# Editing a nanobody against an ArsR family regulator

The target was an ArsR family transcriptional regulator from Actinomycetes, possibly a single domain of it. The binding site was mostly helical, with small contributions from a strand and a loop. All structures and binding outcomes here were computed, not measured.

Target sequence: MANYQDGLDAVTSALAQSTRRQILDRLCTGTATSSDLSELTGVGLPTIAKHIATLTAAGLISARKSGRVVTHRIRLAGFDELQAWIATRRSFWDNQLDALERHLEDR

Starting nanobody (116 residues, numbered sequentially): EVQLQASGGGLVQAGGSLRLSCAASRSLLGFIAVGWYRQAPGKQRELVASIMLFGLKVYPDSVKGRFAISRDNAENTVYLQMNSLKPEDTAVYYCNTIDFRGREFWGQGTQVTVSS

The nanobody began with CDR2 around target Asp25, Ile32 of CDR1 against target Leu76, and Phe100 of CDR3 against target Phe79 and Gln83. Every edit was made in the nanobody, on the best design so far.

## F54Q

F54Q: predicted to be a much worse binder. In CDR2, Phe54 had rested against target Leu15, Arg21, Leu24 and Asp25, with its backbone hydrogen-bonded to Asp25. The glutamine variant could not be docked reliably. A polar amide was probably a poor substitute for a ring between leucines and the aliphatic stem of an arginine.

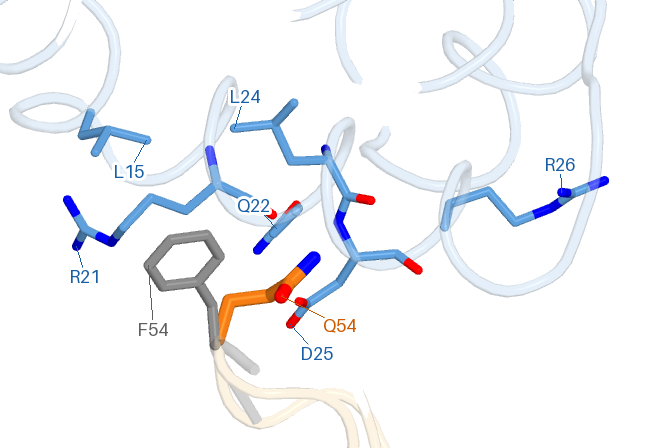
F54Q overlaid on the earlier pose near target Leu15, Arg21, Leu24 and Asp25, with the old side chain gray, the new one orange and target residues blue. These views use one predicted model apiece and draw its polar contacts as dashes; a bond that most other predictions lack is treated as absent in the text.

## M52I + L56I

The predicted effect of M52I + L56I on affinity was strongly detrimental. Both CDR2 residues had leaned on target Asp25, with Met52 also reaching Thr29. No dependable complex emerged. Isoleucine branches close to the backbone and may have crowded the loop, though either edit could have been responsible.

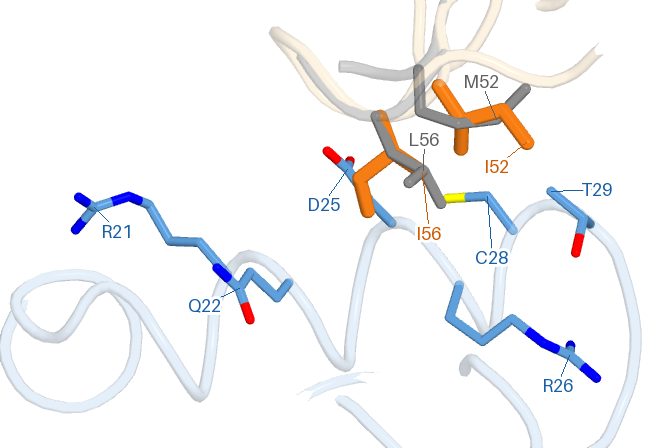
M52I + L56I overlaid on the earlier pose near target Asp25, Arg26, Cys28 and Thr29.

## F54Y + V58I

Computationally, the nanobody carrying F54Y + V58I bound far less favorably than the best design so far. Its placement was uncertain. Val58 in CDR2 had only grazed target Thr29, so the likelier problem was tyrosine's hydroxyl in the largely nonpolar surroundings of position 54.

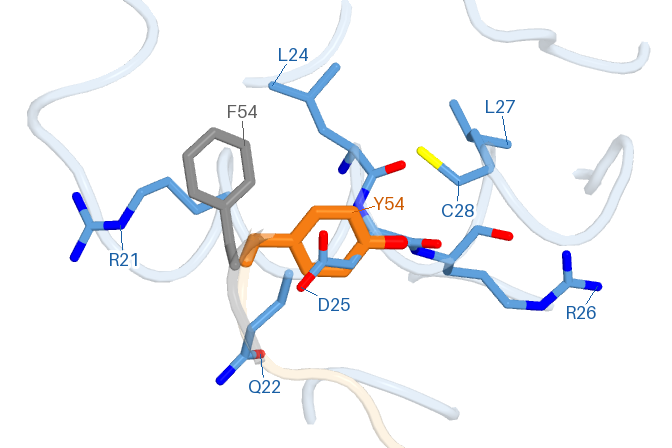
F54Y overlaid on the earlier pose near target Arg21, Leu24 and Asp25.

## L56M

According to the prediction, L56M made the nanobody better at holding the target. Met56 kept leucine's side-chain contact and backbone hydrogen bond with target Asp25 and extended to Arg26, plausibly because it is longer and more flexible. Nearby, binder Met52 gained contact with target Cys28, and binder Leu53 with target Phe79. The edit was carried forward.

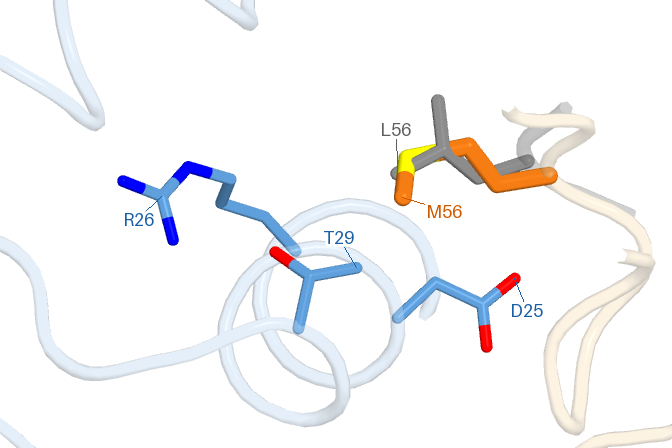
L56M beside target Asp25, Arg26 and Thr29.

## F54H + F100T

The model indicated severely impaired binding for F54H + F100T. It gave no trustworthy arrangement. The pair removed one phenyl ring from target Leu15 and Leu24 and another from target Phe79. Both replacements were smaller and more polar, so either could have cost hydrophobic contact.

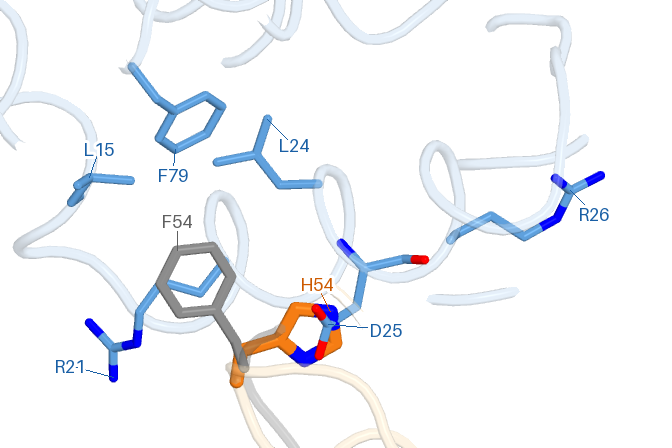
F54H overlaid on the earlier pose near target Leu15, Arg21, Leu24 and Asp25.

## S27T + F54Y

S27T + F54Y gave a much worse predicted binder. Ser27 in CDR1 had only brushed target Arg90, and the variant had no well-defined binding mode. Adding a methyl group at the rim seemed a less likely cause than adding a hydroxyl to the ring at 54.

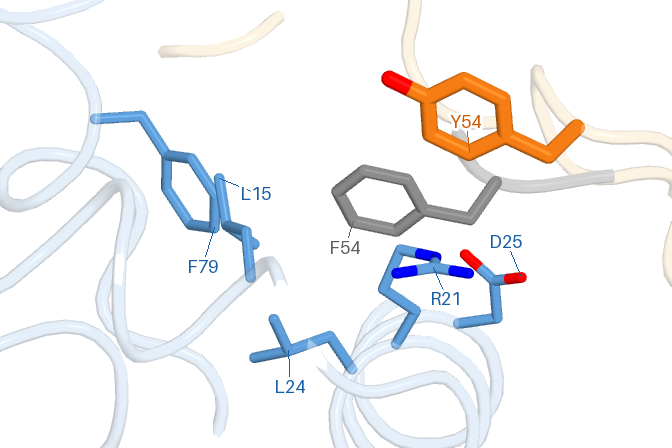
F54Y among target Leu15, Arg21, Leu24, Asp25 and Phe79.

## F54K + G55E

The expected effect of F54K + G55E on affinity was highly detrimental. Binder Gly55 had hydrogen-bonded to target Asp25 through its backbone, and the new complex could not be modelled convincingly. Lysine near target Arg21 and glutamate near Asp25 both risked repulsion between like charges, on top of losing the ring.

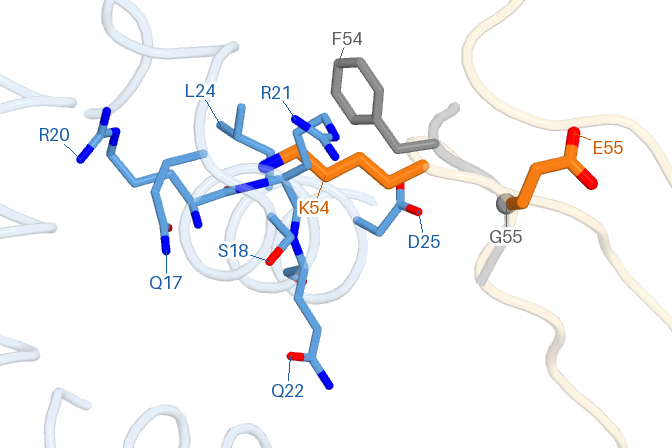
F54K + G55E overlaid on the earlier pose near target Arg21, Leu24 and Asp25.

## V34T + V58I

Computationally, V34T + V58I bound more favorably than the best design so far. Position 34 in CDR1 had no consistent target contact before or after, and Ile58 skimmed target Thr29 as valine had. Binder Leu53 even lost touch with target Phe79, so the contacts did not explain the gain. Both edits were kept.

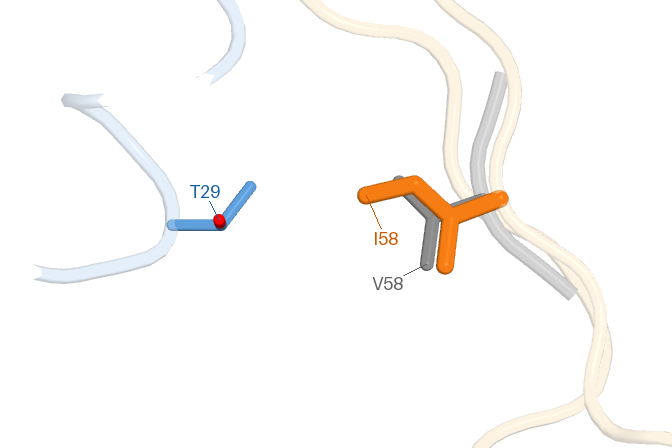
V58I beside target Thr29.

## G30A + M52K

By prediction, G30A + M52K left the nanobody worse at holding the target. Ala30 in CDR1, like glycine, only grazed target Gln83. Lys52 still lay against target Asp25 and Thr29 but lost Cys28, as did binder Ile32. Lysine's long chain may have partly mimicked methionine while its charged tip suited the cysteine poorly.

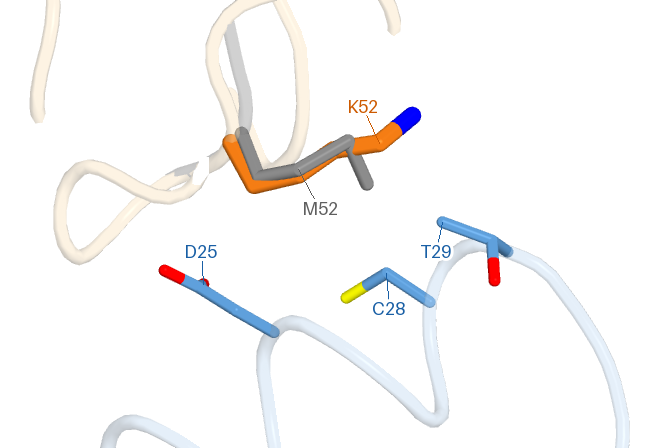
M52K beside target Asp25, Cys28 and Thr29.

## S27D + F54Y

The model showed greatly impaired binding for S27D + F54Y. Aspartate at 27 could in principle have paired with target Arg90, but no reliable complex formed. Tyr54 had now fared badly with three different companion edits, which implicated it without isolating it.

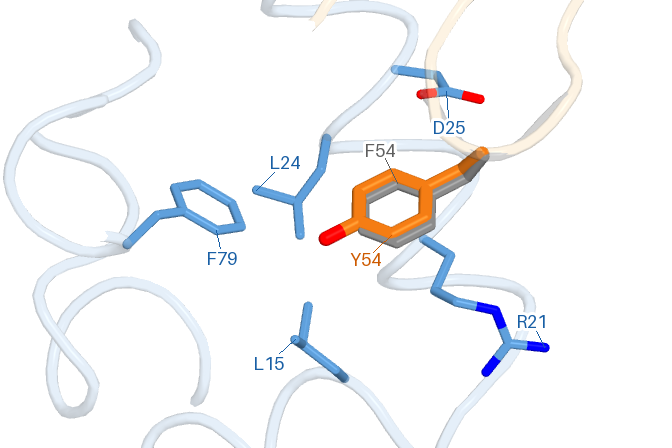
F54Y overlaid on the earlier pose near target Leu15, Arg21, Leu24, Asp25 and Phe79.

## G30F + L53M

G30F + L53M: a better binder, as predicted. Met53 in CDR2 kept the backbone hydrogen bond to target Asp25 and restored contact with Phe79, a good partner for a flexible, sulfur-containing side chain. Phe30, despite its size, stayed marginal to target Gln83. The contacts pointed toward Met53, but the edits were not separated, and both were carried forward.

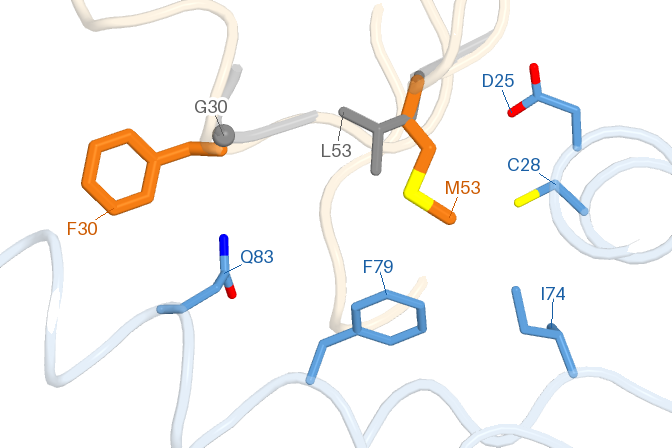
G30F + L53M near target Asp25, Cys28, Ile74, Phe79 and Gln83.

## F30Q + G55R

The computed effect of F30Q + G55R on affinity was detrimental. Gln30 remained at the fringe of target Gln83, and Arg55 kept the backbone hydrogen bond to target Asp25 without adding a salt bridge. The unchanged contacts left the drop unexplained, though the loop may have needed glycine's conformational freedom.

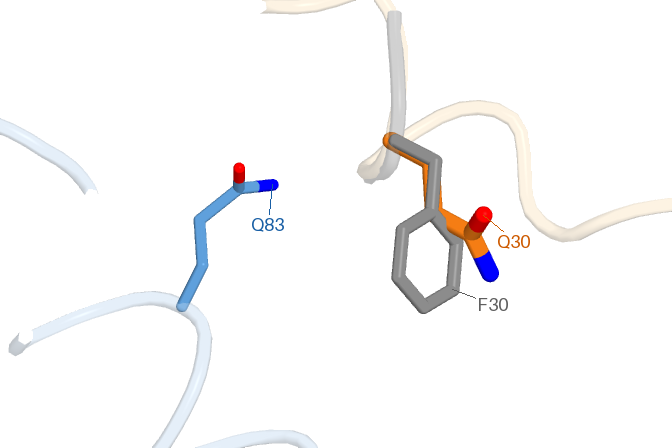
F30Q beside target Gln83.

## F54L + R101K

Computationally, the nanobody with F54L + R101K bound far less favorably than the best design so far. Leu54 kept the backbone hydrogen bond and the contacts with target Arg21, Leu24 and Asp25, but no longer reached Leu15. Position 101 in CDR3 had no lasting target contact as either residue. This suggested that position 54 needed reach as well as hydrophobicity.

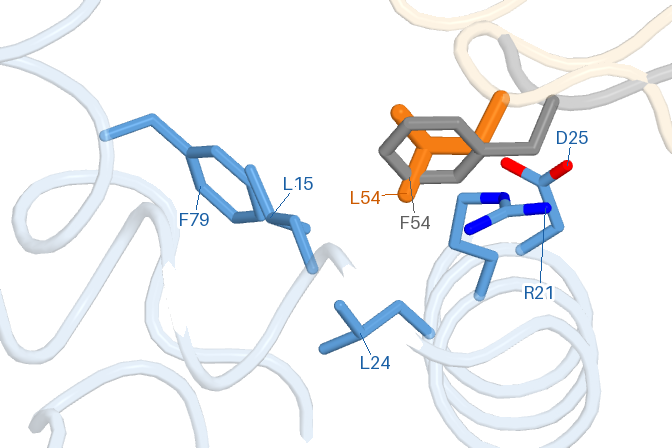
F54L among target Leu15, Arg21, Leu24, Asp25 and Phe79.

## I32L + F54M

According to the prediction, I32L + F54M made the nanobody much worse at holding the target. Binder Ile32 had sat against target Cys28 and Leu76, and the variant could not be placed with confidence. Both edits stayed nonpolar, so shape probably mattered, whether the altered branching at 32 or the missing flat ring at 54.

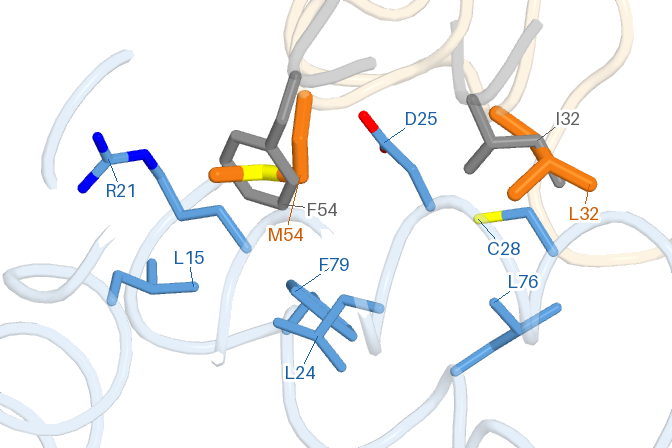
I32L + F54M near target Leu15, Arg21, Leu24, Cys28 and Leu76.

## F100T

The model indicated impaired binding for F100T. Binder Phe100 had covered target Leu76, Phe79 and Gln83, whereas threonine kept only Gln83, to which it added a hydrogen bond. Binder Phe30 picked up target Leu82, and binder Phe54 reached target Phe79. These gains apparently did not repay the lost hydrophobic cover.

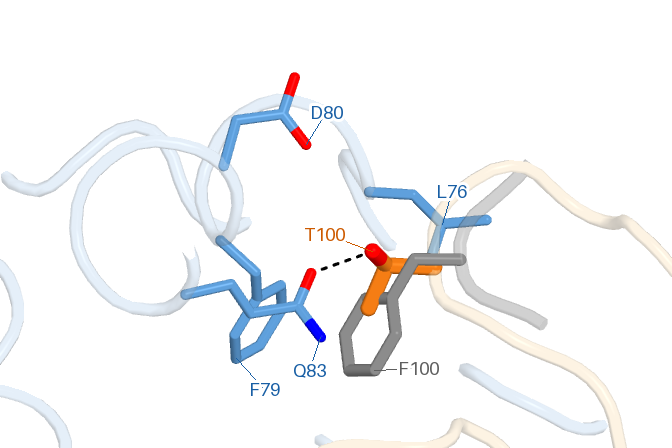
F100T near target Leu76, Phe79, Asp80 and Gln83.

## M52N

M52N produced a far worse predicted binder. Binder Met52 had spanned target Asp25, Cys28 and Thr29, and with asparagine no credible docking remained. The short, polar side chain probably could not cover that stretch, consistent with the milder loss in the design carrying the longer lysine.

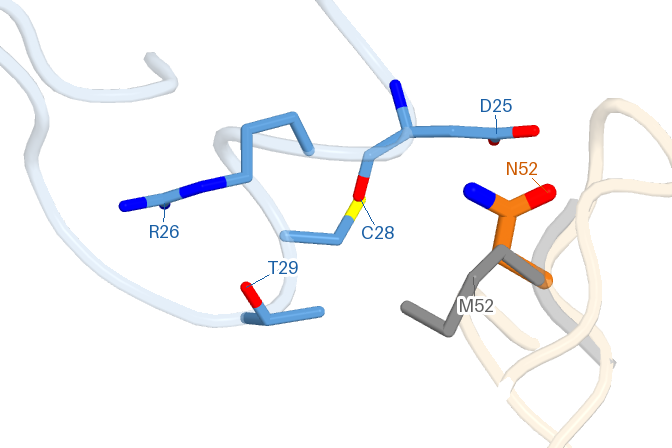
M52N overlaid on the earlier pose near target Asp25, Arg26, Cys28 and Thr29.

## The best design and what this target wants

The best design combined G30F + V34T + L53M + L56M + V58I. It was predicted to bind far better than the start, with moderate confidence in the modelled interface.

Final sequence: EVQLQASGGGLVQAGGSLRLSCAASRSLLFFIATGWYRQAPGKQRELVASIMMFGMKIYPDSVKGRFAISRDNAENTVYLQMNSLKPEDTAVYYCNTIDFRGREFWGQGTQVTVSS

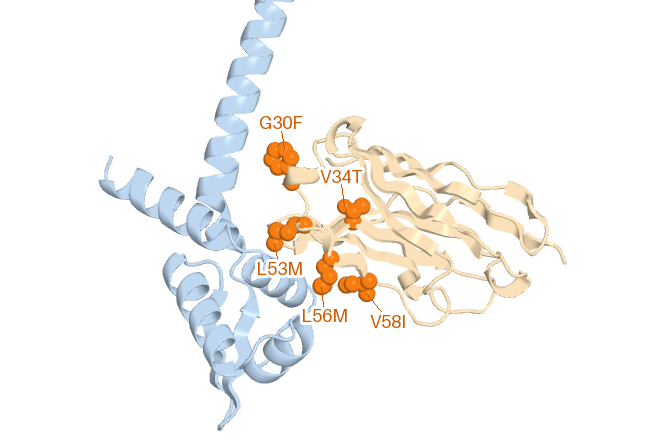
The final complex, with the target pale blue, the nanobody pale orange and side chains that differ from the start as orange spheres.

The predictions favored a CDR2 whose backbone at positions 53 to 56 hydrogen-bonded to target Asp25, surrounded by nonpolar side chains. Binder Phe54, against target Leu15, Arg21 and Leu24, looked the least replaceable. Every design that changed it fared far worse, although only glutamine was tested alone.

Long, flexible methionines were favored at binder position 52 for target Cys28 and Thr29, at 56 for Arg26 and, less certainly, at 53 for Phe79. Outside CDR2, binder Phe100 covered target Leu76, Phe79 and Gln83, Ile32 met target Cys28 and Leu76, and the backbone of Leu29 hydrogen-bonded to target Gln83. Binder Phe30, Thr34 and Ile58 had no demonstrated individual role.

The predictions argued against replacing Phe54, putting a short polar residue at 52, or trading the ring at 100 for a hydrogen bond. More tentatively, they also disfavored charged side chains at 52 and 55.